Designing a minibinder against the acetylase RimI

The target is the ribosomal protein S18 acetylase RimI from Bacteroidota, or possibly one domain of it. Enzymes of this family transfer an acetyl group from acetyl-CoA to the amino terminus of a protein.

Target sequence: MRILRATADHLAELAQLFAEYRVFYEQPMEYSRSYDFLKERIEKNESVIFIAVSDEKICGFTQLYPSFTSVGTEKIWVLNDIFVNPEYRKRGIAESLIEEVLAYSETSDRGKVVLSTSYYNLKAQKLYEKLGFTKTEFHTYVKYIESK

The binder is a miniprotein of 67 residues that meets the target with two helices.

Starting binder sequence: SNMTPSERALHEKNVKIAFVLIDGLDADFNRKYKEIKEKDGDPDAIMALTRTKRAAVEAVPKALNLI

Predicted structure:
């Protein structure tokens, strides 16, 4: 198993895994929507995607969005997505992907990685804590804007 | 690749056909996924359906001589 940065050459295969990720979160299977979304992120340099490859297949991915903090006046990474093909779970792939993100952050001008996970996802919480993440005391609020 | 304009046009047509075919595979998946969820949501059935969908998507470029 090896971890590498995704490029446009990976889009055809990655789009299917991304579409499966969206189904896991109760969205329809939508390959072309997934392909177009990822293509735009890569072409516009709006994200960094790491993929795990095993048996010459993409078996997991994680996606970072660049961001900032105002009080800290810092550039940061948001670890927005992580997913492993269920058939490849319990092989340390998610942990390896996050370790790559942390190593990438150390060598970039973005020295902090932030993420959110469900209150109910105890496995993910334990993994992030093992890897040195600490829980914040901030709530996240959302408002849907209907006219868009 | 040093494709001629005609070769590029054919390639682009075949890519569009590939997406149309995959959209059909999506619709088939979504229908069968809904049936499984309405019945019992069996995780093994979902995994098998997903494996089949993944294999079908992988076959489309080969069938259209895109790879």
């Amino acid at each position: 198993m090896r971890i590498l940065r995704a490029t446009a050459d990976h889009l055809a295969e990655l789009a299917q895994l991304f579409a499966e990720y969206r189904v896991f979160y109760e969205q329809p299977m939508e390959y072309s929507r997934s392909y177009d979304f990822l293509k735009e992120r890569i072409e516009k340099n709006e994200s960094v995607i790491f993929i795990a490859v095993s048996d010459e297949k993409i078996c997991g991915f994680t996606q970072l969005y660049p961001s900032f903090t105002s009080v800290g006046t810092e550039k940061i990474w948001v670890l927005n997505d992580i997913f492993v093909n269920p058939e490849y779970r319990k092989r340390g792939i998610a942990e390896s992907l996050i370790e790559e993100v942390l190593a990438y952050s150390e060598t970039s001008d973005r020295g902090k990685v932030v993420l959110s996970t469900s209150y109910y996802n105890l496995k993910a919480q334990k993994l992030y804590e093992k890897l040195g993440f600490t829980k914040t005391e901030f709530h996240t609020y959302v408002k849907y804007i209907e006219s868009k | 690749s040093n494709m001629t304009p005609s070769e590029r046009a054919l390639h682009e047509k075949n890519v569009k056909i590939a997406f149309v075919l995959i959209d059909g595979l999506d619709a088939d998946f979504n229908r069968k996924y809904k049936e499984i969820k309405e019945k019992d949501g069996d995780p093994d059935a979902i995994m098998a359906l997903t494996r089949t969908k993944r294999a079908a998507v992988e076959a489309v470029p080969k069938a259209l001589n895109l790879i």

The site on the target is built around a helix carrying Q16, E20 and V23, a loop running through E26, P28, M29 and E30, and a following helix with Y31, S32, Y35 and D36. A separate loop contributes E87. The surface thus mixes acidic side chains with nonpolar and aromatic ones. All structures and binding effects described here are computed, and however reasonable they look, none has been measured.

In the starting design, the binder's first helix lays F19 and I22 against target Y31, and F29 and Y33 against target V23. Binder D26 and N30 hydrogen bond to the target's backbone. From the second helix, R51 and R54 reach acidic target residues, while K53 hydrogen bonds to target Q16. Every mutation is made in the binder, and each variant is built on and compared with the running best, initially the starting design.

For the K53H/I67V variant, the interface with the target is predicted to bind better. Histidine at position 53, in the second helix, does what lysine did, hydrogen bonding to target Q16 and resting against target M29. Position 67, at the binder's tail, has no lasting contact as either isoleucine or valine. Nearby, binder V57 gains contact with target Q16. A compact, less flexible histidine may let this region fit more closely, but the mutations arrive together and neither can claim the gain. Both are carried forward in the new running best.

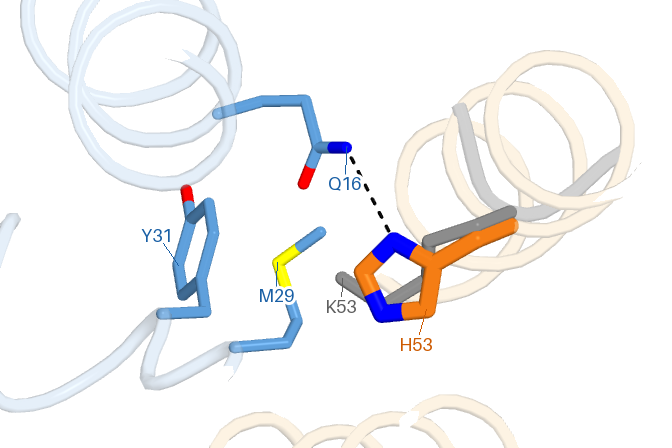
K53H beside target Q16, M29 and Y31, with the old side chain in gray, the new one in orange and target residues in blue. These views use one predicted model apiece and draw its polar contacts as dashes; only those that persist from model to model count as bonds in the text.

With I22K, predicted affinity falls. Isoleucine in the first helix lies against the ring of target Y31. Lysine keeps that contact and adds a hydrogen bond to it, but elsewhere binder H53 loses its hydrogen bond to target Q16, R54 slips off the same residue, and V57 leaves target Y31. The long, charged side chain probably disturbs the fit of the second helix. A new hydrogen bond has to be weighed against what it displaces.

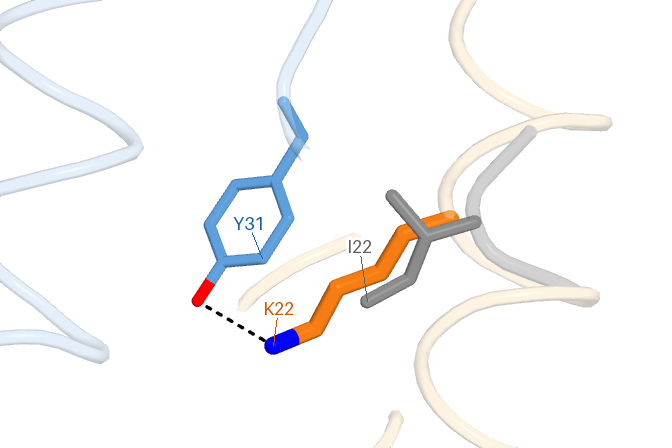
I22K and target Y31.

T50K is expected to weaken binding. Threonine in the second helix sits against target E20. A lysine might seem a natural partner for glutamate, yet it forms no salt bridge and only grazes target E20 and V23. The likely cost is the loss of a short side chain's close fit, with no charge pairing in return.

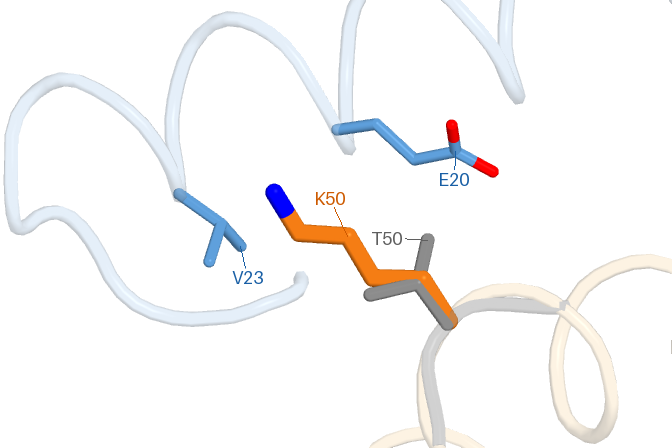
T50K with target E20 and V23.

For K37R/R54H, the modelled interface binds worse. In the first helix, arginine at 37 forms a salt bridge with target E26, which lysine only brushed. In the second, histidine at 54 stays against target Q16 but exchanges arginine's salt bridges to target E20 and E87 for a hydrogen bond to E20. Charge pairing is gained in one place and lost in another, and this variant alone cannot tell us what causes the decline.

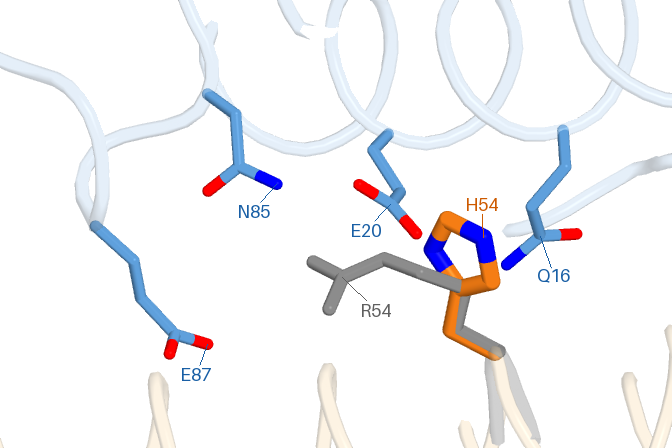
R54H among target Q16, E20, N85 and E87.

N30Q/R51L lowers the predicted affinity. Glutamine at 30, in the first helix, retains the hydrogen bond to the backbone of target M29 and the contact with target P28, but no longer nestles against M29. Leucine at 51 touches target E87 without being able to form arginine's salt bridge. Binder M47 also leaves target E87, and R54 leaves target Q16. New contacts from binder V15, F19 and P61, to target Y35, D36 and A12 respectively, do not compensate. A greasy side chain beside a carboxylate is a plausible liability, although the longer amide at 30 may contribute too.

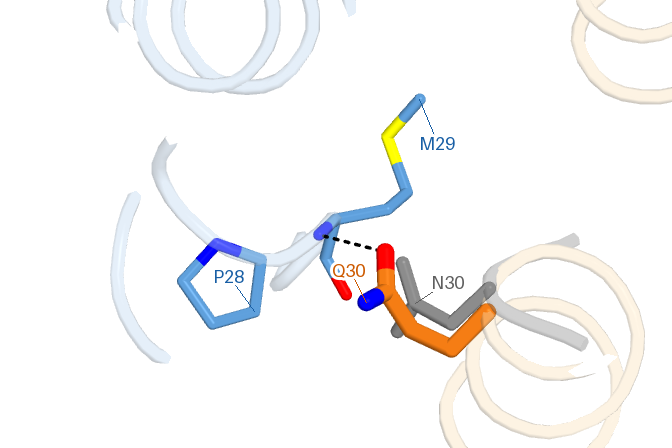
N30Q next to target P28 and M29.

F19W is expected to leave binding about as it is. Tryptophan covers the same target residues as phenylalanine, namely Y31, S32 and Y35. Meanwhile binder D23 loses its hydrogen bond to target S32, and V57 its contact with target Q16. This part of the first helix seems to have room for a larger ring but to gain nothing from it, and the running best keeps phenylalanine.

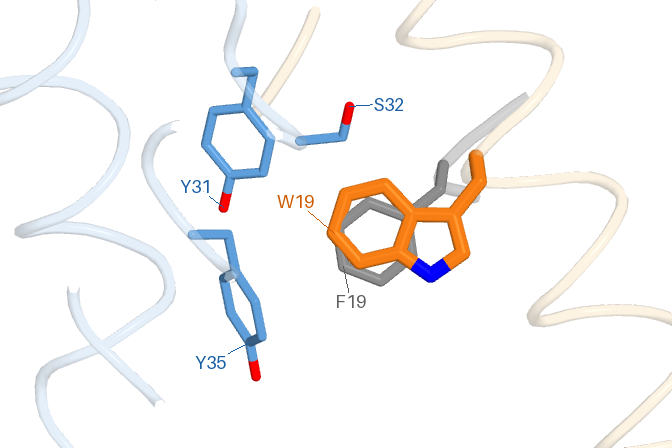
F19W against target Y31, S32 and Y35.

For the I22K/D26P variant, the prediction is much poorer binding. No reliable bound arrangement emerges, so there are no new contacts to read. In the running best, binder I22 touches target Y31, while D26 rests on target M29 and hydrogen bonds to the backbone of Y31. Proline cannot make that side-chain bond, and it tends to distort a helix. Since I22K alone does less harm, D26P probably adds substantially to the damage.

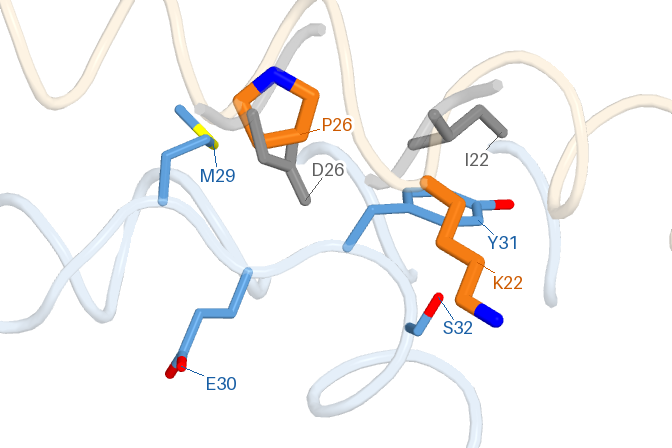
D26P and I22K with target M29, E30, Y31 and S32.

With R51K, predicted affinity is essentially level. Lysine preserves the salt bridge to target E87 and also lies against that residue. Either positive side chain appears to serve, which fits the suspicion that leucine was unhelpful here. Without a gain, the mutation is not kept.

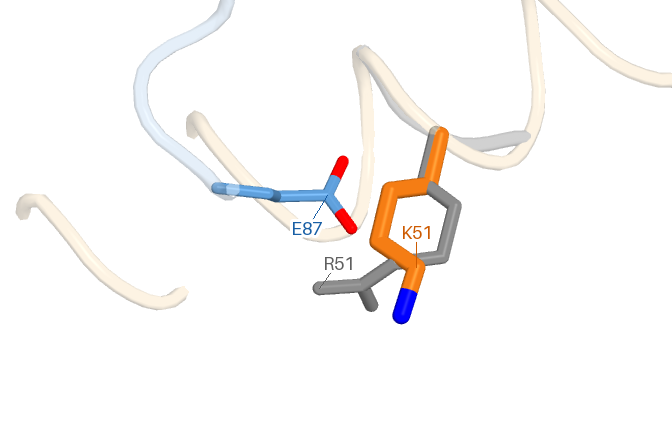
R51K and target E87.

P61N is expected to improve binding. Proline in the second helix has no persistent contact with the target, whereas asparagine hydrogen bonds to target Y31. On the first helix, binder V15 now meets target Y35, and F19 extends to target D36. Those additions also appeared with N30Q/R51L, so they do not guarantee a gain. The likelier explanation is the new hydrogen bond, perhaps helped by a more regular helix once proline is gone. P61N joins K53H/I67V in the running best.

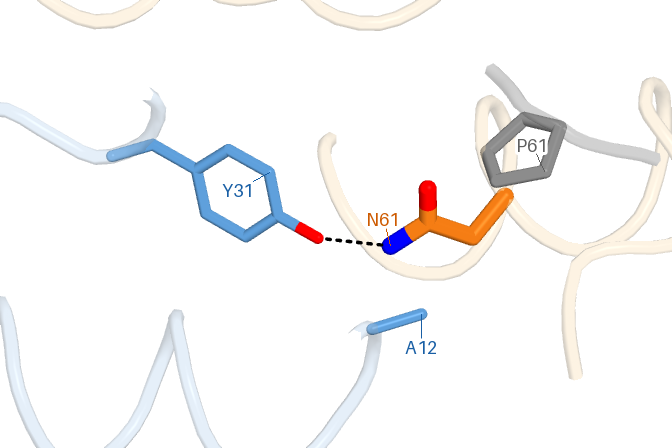
P61N near target A12 and Y31.

For F29G/M47K, the interface is predicted to bind far worse, and the complex cannot be modelled with confidence. Binder F29 had covered target V23 and M29, a nonpolar patch well suited to an aromatic ring. Glycine removes that cover and favors a helix poorly. Binder M47 had rested on target E87, where lysine could in principle pair with the charge. Losing the ring is the more obvious suspect, but the mutations are not separated.

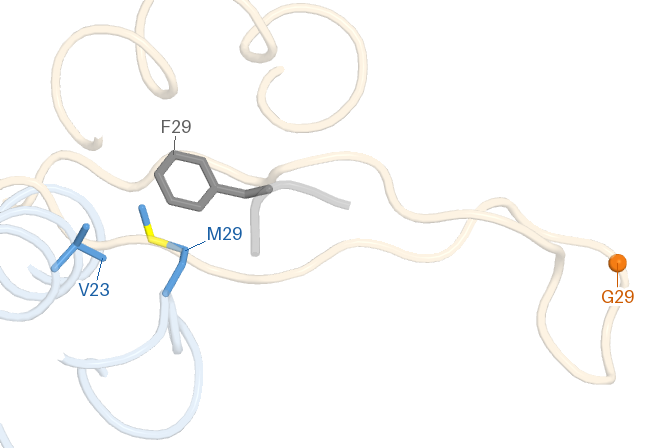
F29G with target V23 and M29, the variant laid onto the earlier design's pose.

K37R on its own leaves predicted affinity about level. In the current running best, lysine already forms a salt bridge with target E26, and arginine simply does the same. This points toward R54H as the trouble in the earlier pair, with the caution that the running best has since changed.

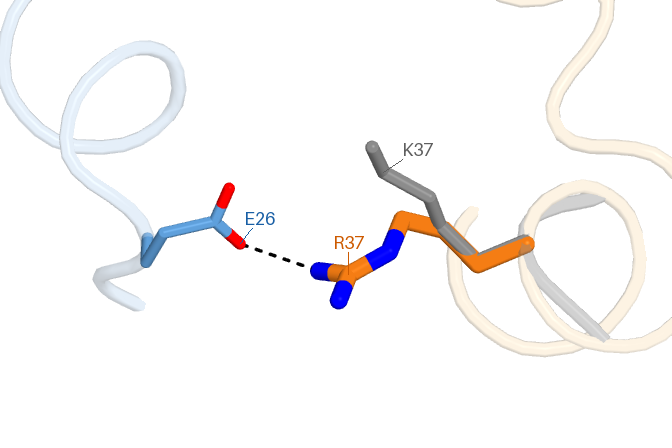
K37R and target E26.

N14K/F19H is expected to make little difference to binding. Position 14, in the first helix, makes no sustained contact before or after. Histidine at 19 keeps the contacts with target Y31, S32 and Y35, giving up the one with D36. Taken with F19W, this suggests that the patch accepts rings of varied size and polarity. Neither mutation is retained.

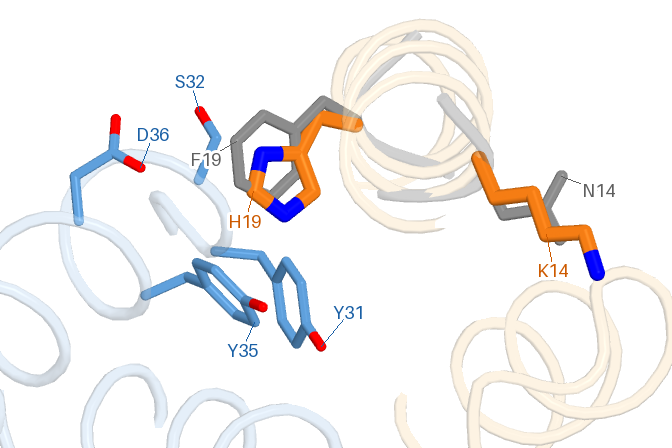
F19H and N14K with target Y31, S32, Y35 and D36.

For the D26Y/E58T variant, modelled binding is much worse. Tyrosine at 26 lies against target M29 and E30 but loses the hydrogen bond to the backbone of target Y31. Threonine at 58, in the second helix, gives up only a glancing contact with target K57. The interface rearranges: binder D23 bonds to the backbone of target Y31 and S32, and M47 reaches target P86, while H53 loses its bond and R54 its contact with target Q16. A small carboxylate is well shaped to accept a hydrogen bond from a backbone amide, and a bulky ring in its place probably pushes the binder out of position.

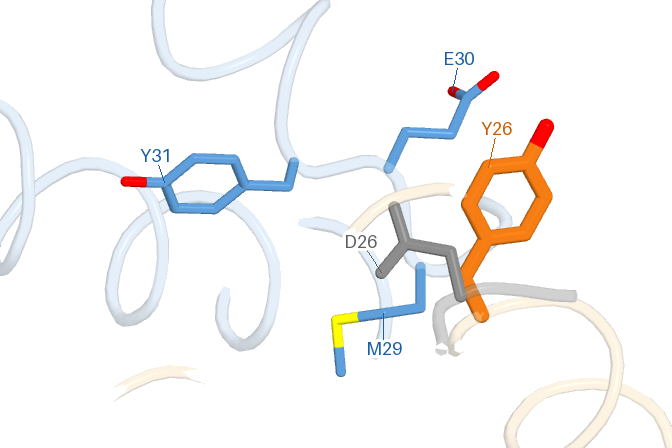
D26Y beside target M29, E30 and Y31.

With R54G, predicted affinity hardly moves. Glycine gives up the salt bridges to target E20 and E87 and is left scarcely touching target Q16. The contacts do not explain this tolerance, though exposed salt bridges often yield little once the cost of shedding water is paid. Missing salt bridges are therefore a poor explanation for the K37R/R54H result, where histidine may have brought a penalty of its own. The running best retains arginine.

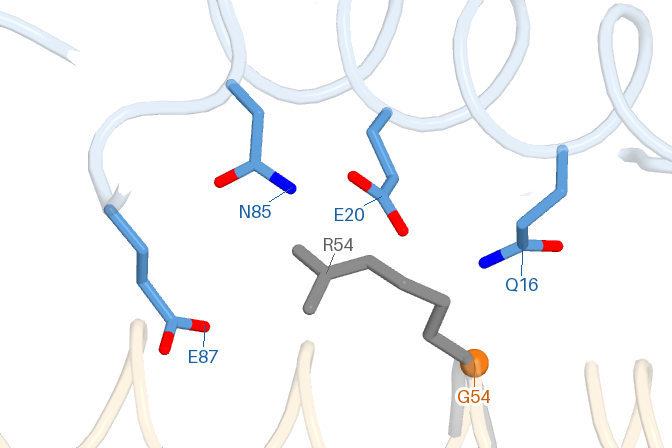
R54G among target Q16, E20, N85 and E87.

D26Y/L66F is expected to weaken binding greatly, and no dependable bound structure is obtained. Binder L66, in the tail, had only skimmed target A12, whereas D26 held the backbone of target Y31. Tyrosine at 26 has now accompanied a large loss with different partner mutations, making it the probable cause.

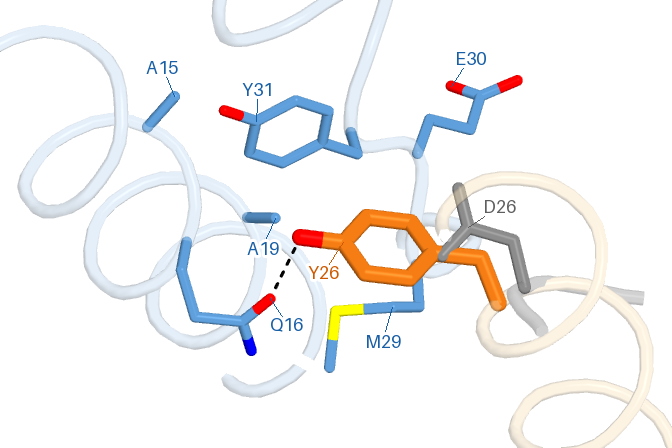
D26Y with target A15, Q16, A19, M29, E30 and Y31.

For D23Q, the interface is predicted to bind much as before. Aspartate in the first helix hydrogen bonds to target S32, and glutamine makes no stable contact. That bond seems dispensable, as F19W also suggested, but removing it offers no benefit and the mutation is set aside.

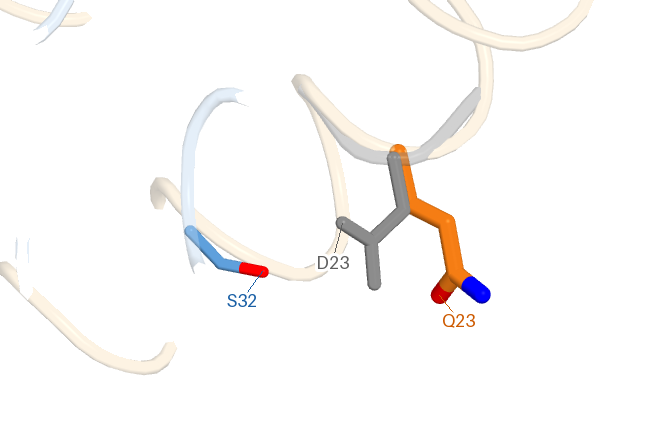
D23Q and target S32.

With D26F/R51H, predicted affinity drops sharply, and the binder finds no convincing placement. Phenylalanine cannot reproduce the hydrogen bond from binder D26 to the backbone of target Y31, and a mostly neutral histidine is a poor substitute for R51 opposite target E87. Both may contribute. Every replacement of D26 comes with a large loss, although each is accompanied by another mutation.

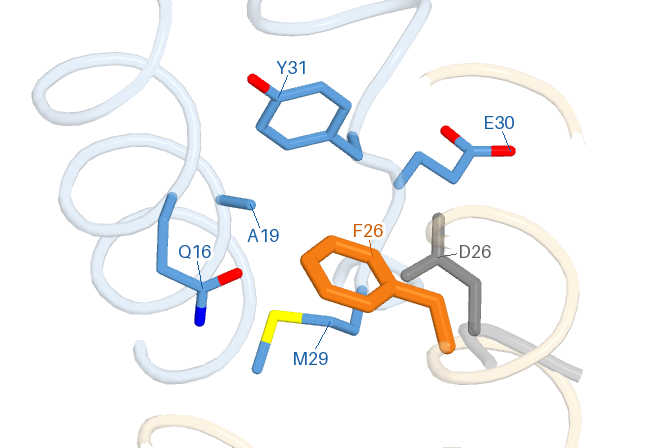
D26F with target Q16, A19, M29, E30 and Y31.

The best design overall is K53H/P61N/I67V. It is predicted to bind far better than the starting design, and its interface is modelled with confidence.

Final binder sequence: SNMTPSERALHEKNVKIAFVLIDGLDADFNRKYKEIKEKDGDPDAIMALTRTHRAAVEAVNKALNLV

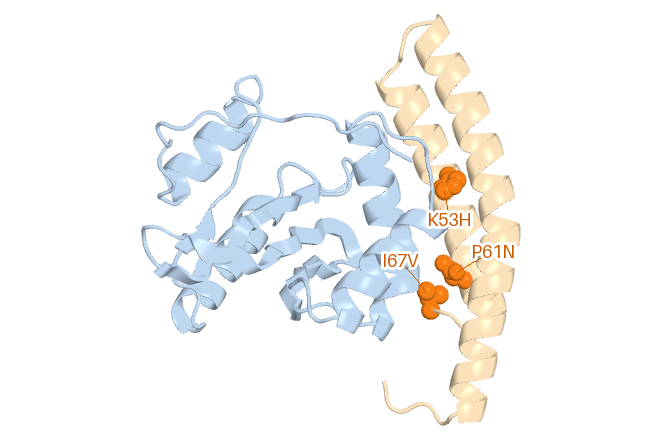
The whole final complex, with the target in pale blue, the binder in pale orange and the side chains that differ from the start as orange spheres.

The predictions favor a binder that fits closely around target M29 and Y31. Binder position 26 appears most demanding, preferring a small aspartate that bonds to the target backbone over proline or an aromatic ring. Around it, they favor nonpolar isoleucine at 22 and a hydrogen-bonding asparagine at 61, both against target Y31, and short threonine at 50 against target E20. On evidence from paired mutations, they also favor phenylalanine at 29 over the nonpolar patch, asparagine at 30 along the target loop, and histidine at 53 beside target Q16.

Either lysine or arginine suits binder positions 37 and 51, opposite target E26 and E87. Position 19 accepts several rings, and the polar contacts from 23 and 54 appear optional, though histidine at 54 is suspect. The changes to avoid are lysine at 22 or 50, stripping the ring from 29 or the charge from 51, and above all crowding or removing the backbone hydrogen bond made from position 26.